# Designing a minibinder for a VOC family protein

The target is a VOC family protein from Cellulomonadaceae.

Target sequence: MASPTVGFWELRVTDAETAAAFYTRVLGLVATPWEDQVLLSTPDGAPVGAIEQVAEAPPPDGFFRPTFDSDDLEADLAAVEAAGGTVTLPRSLISEEYGWWAAVTDPFGNRLQLSTSNPARDA

Starting binder sequence: SSPRYFFAILYLPGKSGKIQPFIIVLDEEGNKLLVEVPSEDGEVTSEDIKEAIDAFREWRKSQ

The predicted pose of the binder on its target:
């Protein structure tokens, strides 16, 4: 019955509070304390990942760049910038069938993508 | 309605040993395929993502 899915994402940063604020604000995740870390979960309680605070983080090399679903891409891109991140690629078409994506960095330079099936809203 | 696809971007050693981009594509059933990106500069484009999803769909048809 159950199919394999993307399991669990871990993030190491110098300021876990700032990271939690970014990912909860931008991705709509819920942050709760978990051991010495912060657990990120969906609003329904499904675990997504964890944030570990470290004294010195490795450089953000971008070797793994997760993609997150976005219902309102422009709203989420605005939230990225408001939360201290950067939009490195705005809404870009993959295809009419596959939808759109965008690329961003968090405040620590970690790279990720957003994707959506929803067309841009009218101004 | 339309099938939903997910992707992530990874940088891994290719056949030559040099680090290059790959795209992993997943569907809602948990099927997954790692697709090599033929990118000379290492940056992934919209076309690369489209081609990776197309490759995944062709692979699924052959399973």
């Amino acid at each position: 019955m159950a199919s394999p899915t993307v399991g669990f994402w871990e993030l190491r940063v110098t300021d876990a509070e700032t990271a939690a604020a970014f990912y909860t604000r931008v991705l709509g995740l819920v942050a709760t304390p978990w051991e010495d870390q912060v657990l990120l979960s969906t609003p329904d309680g499904a675990p997504v990942g964890a944030i570990e605070q470290v004294a010195e983080a490795p450089p953000p090399d971008g070797f793994f760049r997760p993609t997150f679903d976005s219902d309102d891409l422009e709203a989420d891109l605005a939230a990225v910038e408001a939360a201290g991140g950067t939009v490195t690629l705005p809404r870009s078409l993959i295809s009419e069938e596959y939808g759109w994506w965008a690329a961003v960095t968090d405040p620590f330079g970690n790279r990720l993508q957003l994707s959506t099936s929803n067309p841009a809203r009218d101004a | 309605s339309s099938p939903r696809y997910f992707f992530a971007i990874l940088y891994l050693p290719g056949k030559s040993g040099k680090i290059q981009p790959f795209i992993i594509v997943l569907d809602e059933e948990g099927n997954k395929l790692l697709v090599e990106v033929p990118s000379e500069d290492g940056e992934v484009t919209s076309e690369d993502i489209k081609e990776a999803i197309d490759a995944f769909r062709e692979w699924r048809k052959s399973q």

Every structure here, like every gain, loss or tie in binding, is computed rather than measured.

## The helix and the N-terminal loop

Trial 1 makes the mutation I49L in the binder's helix, where I49 rests against target I94 and W101. Where does it belong: stronger binder, weaker binder or no change?

Prediction: Weaker binder. Leucine keeps both partners and the binder's first strand even adds contacts, so the contacts do not explain the decline. The starting design remains the parent sequence, which is replaced only when a trial improves on it.

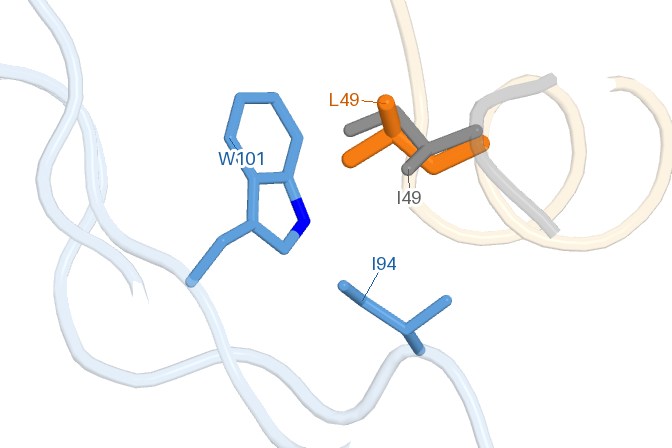
I49L beside target I94 and W101, with the old side chain gray, the new one orange and target residues blue. The close-ups each come from a single predicted structure, whose polar contacts are dashed; the text counts only contacts that most of the models share.

Trial 2 is Y5I+S46W+I53Y. Binder Y5, in the loop, and I53, in the helix, touch target Y98, while helix residue S46 hydrogen-bonds to target W101 and the L93 backbone. Is binding lost?

Prediction: Yes, it declines steeply. No reliable bound arrangement emerges, and this trial cannot divide the blame among its mutations.

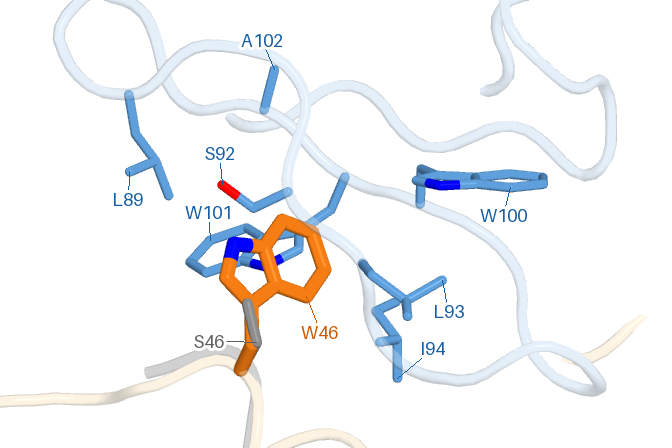
S46W laid onto the earlier pose, near target L93, I94 and W101.

Trial 3, S2R, replaces a binder loop serine that has no lasting contact with the target. Is the variant a stronger or weaker binder than the parent sequence?

Prediction: Stronger, and S2R is carried forward. The arginine only grazes target E97, and binder A8 loses touch with target F64. Attraction between a positive side chain and the target's acidic E96 and E97 may account for the gain.

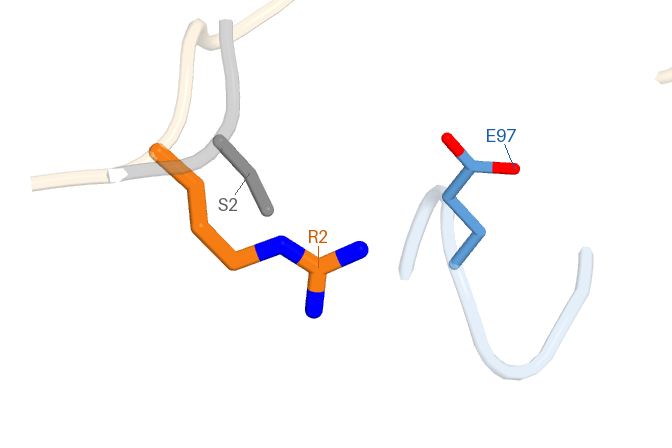
S2R with target E97.

Trial 4, S46D, puts a carboxylate in place of the binder hydroxyl beside target L93 and W101. Does it sacrifice binding strength?

Prediction: Yes, a great deal. The binder no longer settles into a convincing pose. Aspartate is larger than serine, costly to bury and unable to donate a side-chain hydrogen bond, any of which could matter here.

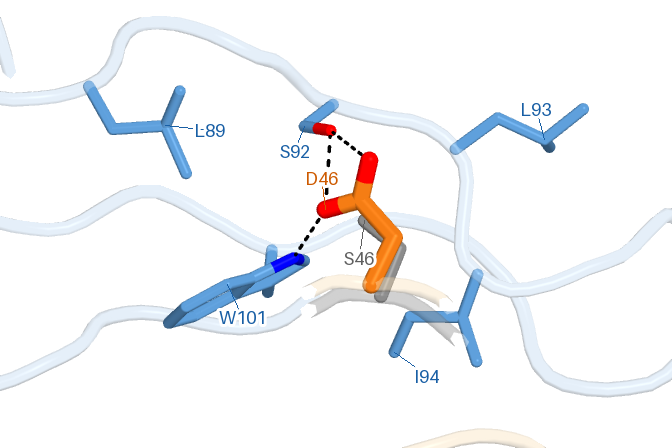
S46D among target S92, L93, I94 and W101.

Trial 5 is D54I. In the binder's helix, D54 lies against target Y98 and hydrogen-bonds to it. Would you file this under stronger, weaker or unchanged?

Prediction: Much weaker. Isoleucine makes only glancing contact with target Y98 and has no polar group to offer its hydroxyl. The lost hydrogen bond is a likely cause.

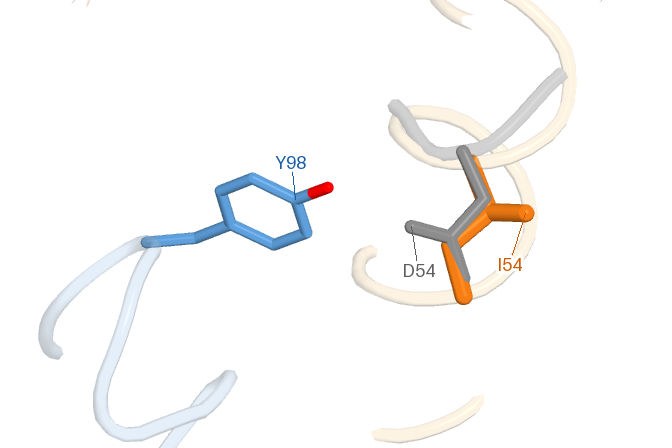
D54I with target Y98.

## The strand and helix around target W101

Trial 6, I9W, changes the binder's first strand, where I9 pairs backbone to backbone with target R65 and leans on R65 and Q113. Is binding lost?

Prediction: No, it is roughly preserved, and the parent sequence keeps I9. Tryptophan retains those interactions and also reaches target W101, while binder F7 and A8 add contacts. Perhaps the backbone bond, which either residue can make, matters more here than added bulk.

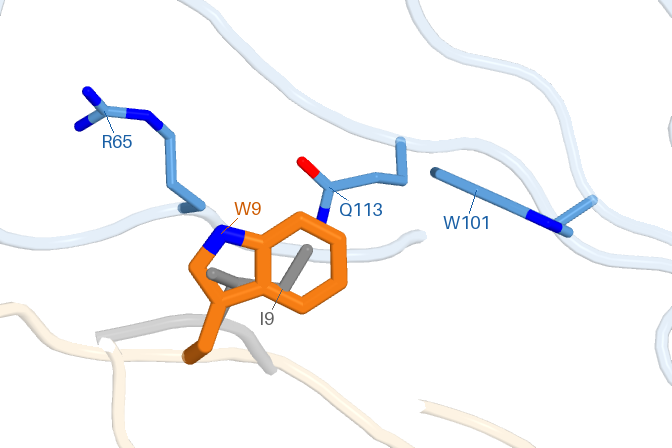
I9W with target R65, W101 and Q113.

Trial 7, S46M, swaps the binder serine bonded to target L93 and W101 for a flexible, uncharged side chain. Is this stronger or weaker than the parent sequence?

Prediction: Far weaker, with no dependable placement on the target. Since methionine and aspartate both fare badly, charge alone is unlikely to be the problem. Both outgrow serine and lack its hydroxyl.

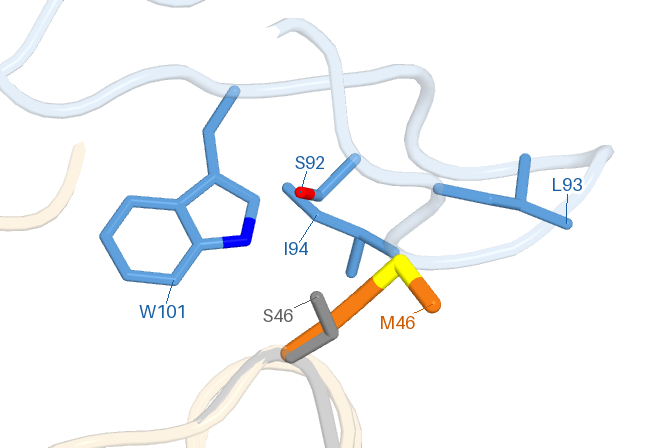
S46M laid onto the earlier pose, with target S92, L93, I94 and W101.

Trial 8 makes S46W alone, placing a large ring where binder S46 meets target L93 and W101. Is binding strength sacrificed?

Prediction: Yes, severely, and the binder's position becomes uncertain. This mutation would therefore be enough to explain trial 2, though its companions there are not cleared. The site appears to need a small hydrogen-bonding side chain.

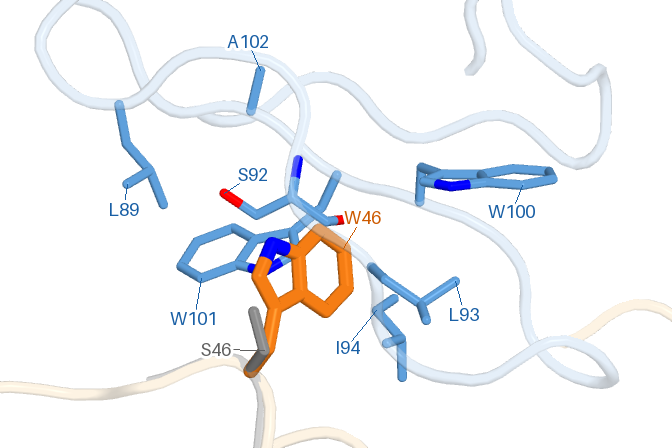
S46W laid onto the earlier pose, surrounded by target L89, L93, W100 and W101.

Trial 9 is F7W, in the binder's first strand. F7 sits against target T67 and W101, and its backbone hydrogen-bonds to T67. Which bin fits: stronger, weaker or no change?

Prediction: Stronger, so F7W joins the parent sequence. Tryptophan keeps those interactions and extends to target Q113. Binder I24 and L26 pick up contact with target V6, while binder I9 stops pressing on target R65. The broader ring plausibly covers more of the target's sheet.

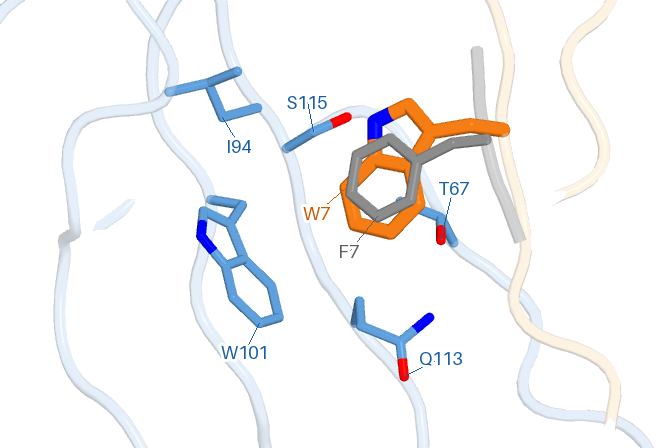
F7W with target T67, I94, W101, Q113 and S115.

## The strands and the contacts around target Y98

Trial 10 is P3Y+A8R+R57N. In the current parent sequence, loop residue P3 touches target D69 and strand residue A8 touches target F64. The binder's helical R57 forms a salt bridge with target E97, and both touches and hydrogen-bonds to target Y98. Is binding lost?

Prediction: Yes, it falls sharply, and no trustworthy complex results. Placing a charge against target F64 or removing the salt bridge could be costly, but no mutation is tested separately.

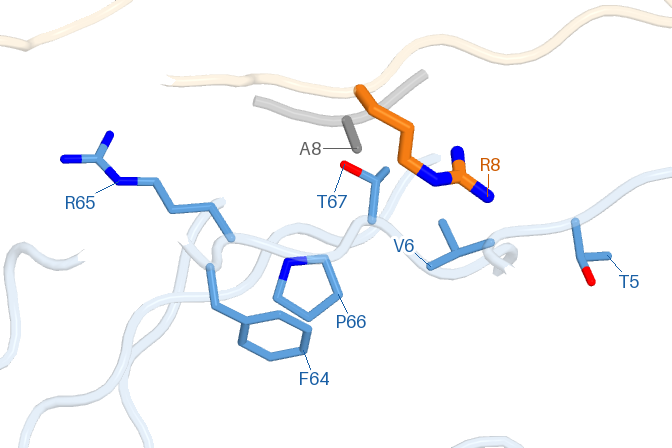
A8R near target V6, F64, R65 and P66.

Trial 11 is Y5L+W7T+I49L. Binder Y5 touches target Y98, binder W7 covers target T67, W101 and Q113, and binder I49 meets target I94 and W101. Is the variant stronger or weaker than the parent sequence?

Prediction: Far weaker. The binder shifts, and its L5 finds no steady partner. Binder T7 hydrogen-bonds to target T67 but gives up the ring's packing, while binder L49 keeps its neighbors. Binder R2 and R4 gain salt bridges, yet the second strand lets go of target V6. Losing the aromatic rings may outweigh the new polar bonds.

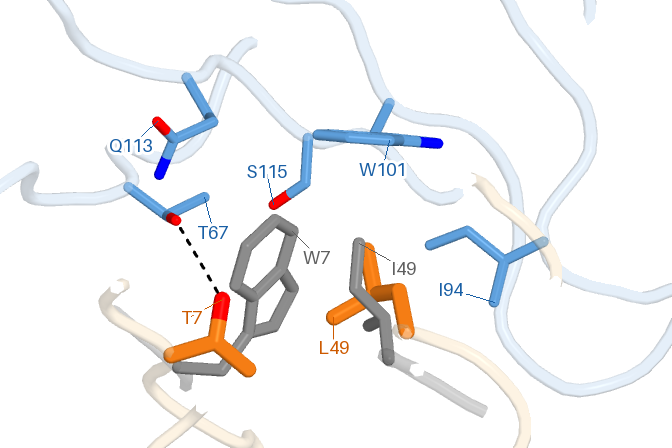
W7T+I49L with target T67, I94, W101, Q113 and S115.

Trial 12 is L26M+I49L+I53F. L26, in the binder's second strand, touches target T5 and V6. In its helix, I49 meets target I94 and W101, and I53 meets target Y98. Does this combination give up binding strength?

Prediction: No, strength improves, and all three mutations are kept. Binder M26 holds only target V6, binder L49 keeps both partners, and binder F53 spans target I94 and Y98. Binder R2 bonds to the target's E96 backbone, binder R4 pairs with target D69 and binder W7 reaches target S115, although binder R57 no longer rests on target Y98. I49L is unfavorable alone in trial 1, so its companions or the earlier mutations may offset or accommodate it. Fuller hydrophobic packing is a plausible reason, but the credit belongs to the set.

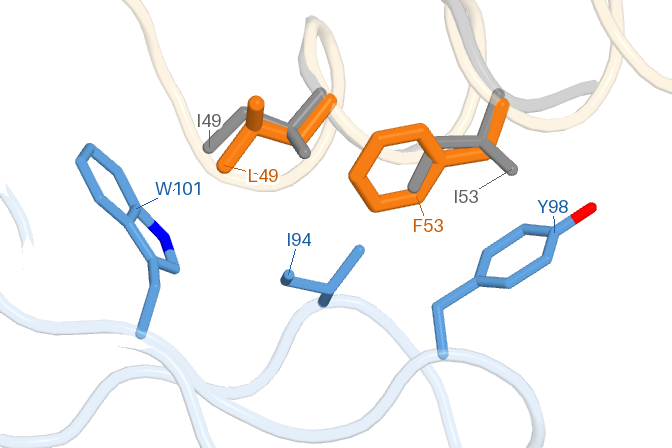
I49L+I53F with target I94, Y98 and W101.

Trial 13 is R2S+W7I+K32P. Binder R2 engages target E96 and E97, and binder W7 lies across target T67, W101, Q113 and S115. K32, in the binder's third strand, has no regular target partner. Stronger binder, weaker binder or no change?

Prediction: A much weaker binder, without a well-defined pose. Two previously helpful side chains disappear, and proline may disrupt the strand because it lacks a backbone NH. Their separate effects are unknown.

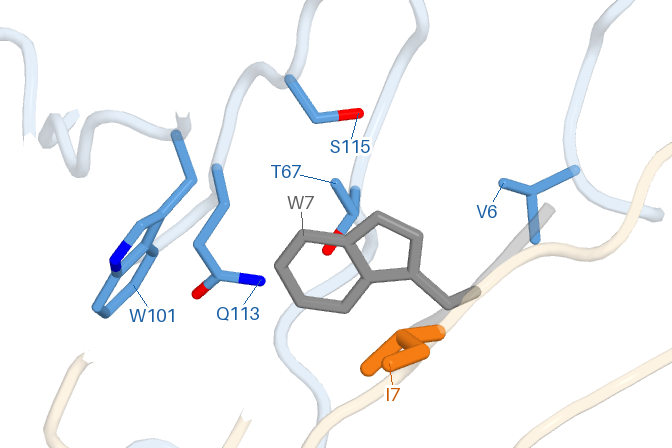
W7I with target V6, T67, W101, Q113 and S115.

## The edges of the interface

Trial 14, W7I+Y11R+K50I, changes that same binder tryptophan along with Y11 and K50. Y11, in the first strand, pairs with the target's F63 backbone, lies against target F63 and R65, and hydrogen-bonds to the latter. K50, in the helix, touches target S95 and Y98. Is binding lost?

Prediction: Yes, heavily, and the complex cannot be placed with confidence. Binder R11 might be repelled by target R65, and binder I7 offers less surface than tryptophan, but neither effect is isolated.

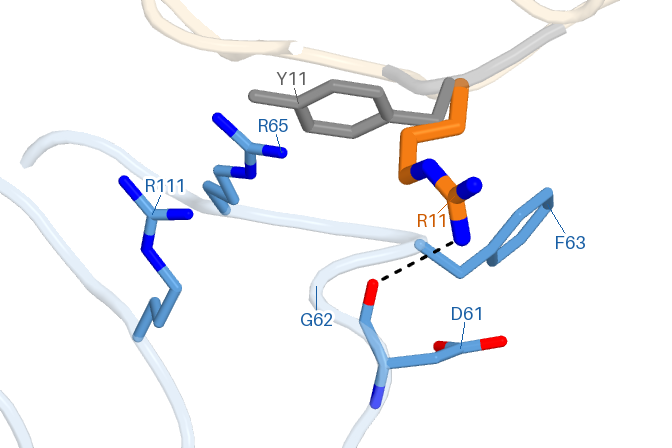
Y11R near target D61, F63, R65 and R111.

Trial 15, E43Q, alters a binder loop glutamate that forms a salt bridge with target R111. Is the variant stronger or weaker than the parent sequence?

Prediction: Weaker. Glutamine makes no persistent contact, and binder I9, L12 and I24 lose packing against target R65, F63 and V6, respectively. Glutamine is shaped much like glutamate, so the missing charge is the probable cause.

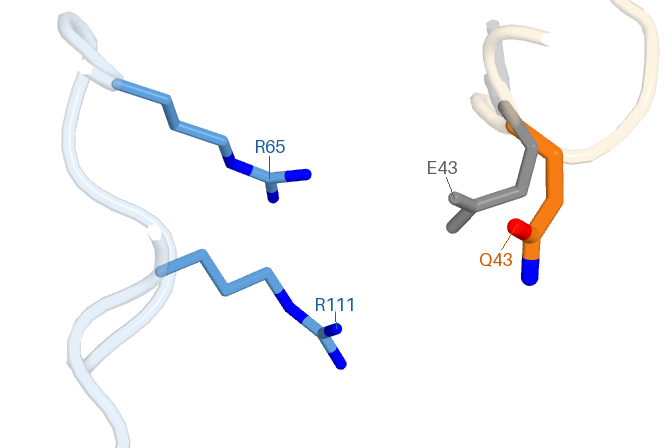
E43Q with target R65 and R111.

Trial 16, Q20A, shortens a residue in the binder's second strand that has no stable contact with the target. Does it sacrifice binding strength?

Prediction: Yes, strength drops. Alanine also stays clear of the target, and binder L12 loses contact with target F63. Direct contacts at position 20 do not explain this; the glutamine may help position the neighboring strand.

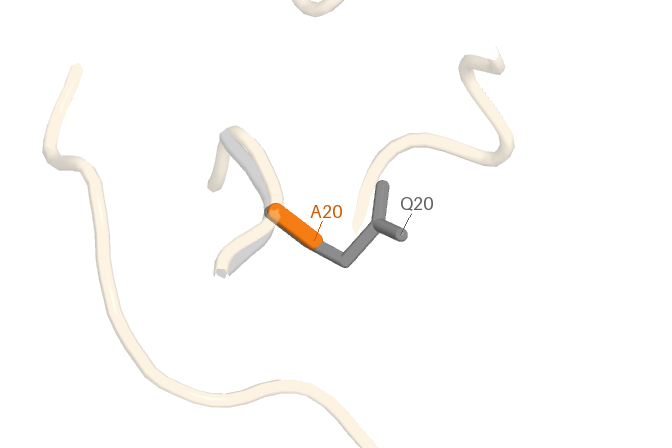
Q20A, with no target residue close enough to be drawn.

Trial 17 is Y11R+S46E+F53I. Binder Y11 engages target F63 and R65, binder S46 bonds to target L93 and W101, and binder F53 covers target I94 and Y98. Does this count as stronger, weaker or unchanged?

Prediction: Far weaker, with no credible bound pose, so the parent sequence stands. The result fits the other replacements of binder S46, although the two lost rings may also contribute.

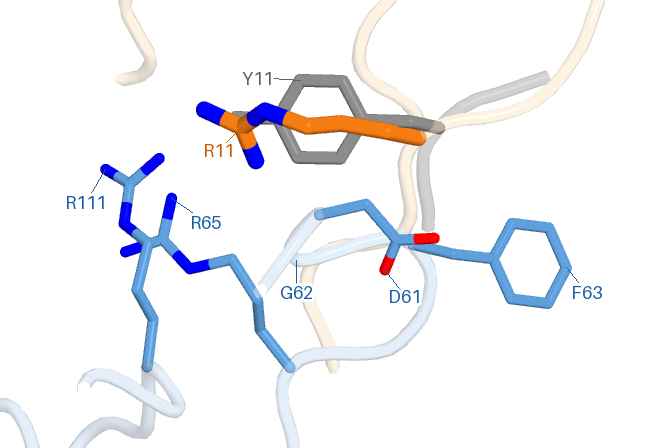
Y11R laid onto the earlier pose, near target D61, F63, R65 and R111.

## The whole interface

The best design overall comes from trial 12. It carries S2R+F7W+L26M+I49L+I53F and is predicted to bind far better than the start, with a confidently modelled interface.

Final binder sequence: SRPRYFWAILYLPGKSGKIQPFIIVMDEEGNKLLVEVPSEDGEVTSEDLKEAFDAFREWRKSQ

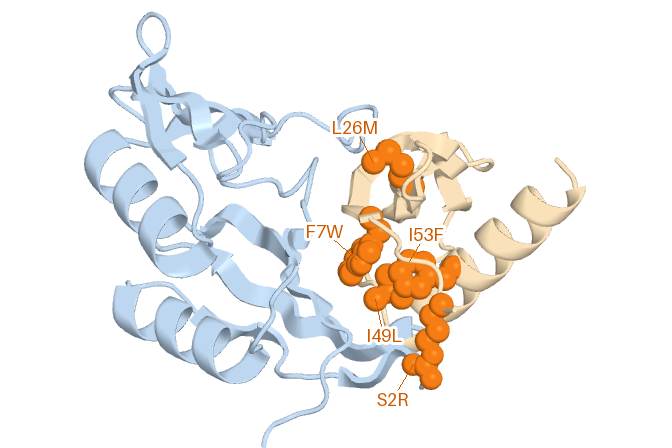
The final complex, with the target pale blue, the binder pale orange and side chains that differ from the start as orange spheres.

The predictions favor a binder strand, positions 7 to 11, whose backbone hydrogen-bonds to target F63, R65 and T67. Tryptophan is preferred at binder position 7, where it spreads over target T67, W101, Q113 and S115, while position 9 accepts isoleucine or tryptophan. Binder Y11 lies against target F63 and R65, and hydrophobic residues at binder positions 24 and 26 cover target V6.

On the binder's helix, the predictions favor a small serine at 46, bonded to target L93 and W101, and an aspartate at 54, bonded to target Y98. Between them, binder L49 and F53, favored as a set with M26, cover target I94, Y98 and W101. At the edges, complementary charges are preferred: binder R2 near target E97, and binder E43 against target R111.

The changes to avoid, by these predictions, are a larger residue at binder position 46, a hydrophobic replacement for D54, neutralizing E43 and trimming Q20 to alanine. Combinations that strip the aromatic rings from binder positions 5, 7 or 11 also fare poorly, though none of those losses is tested alone.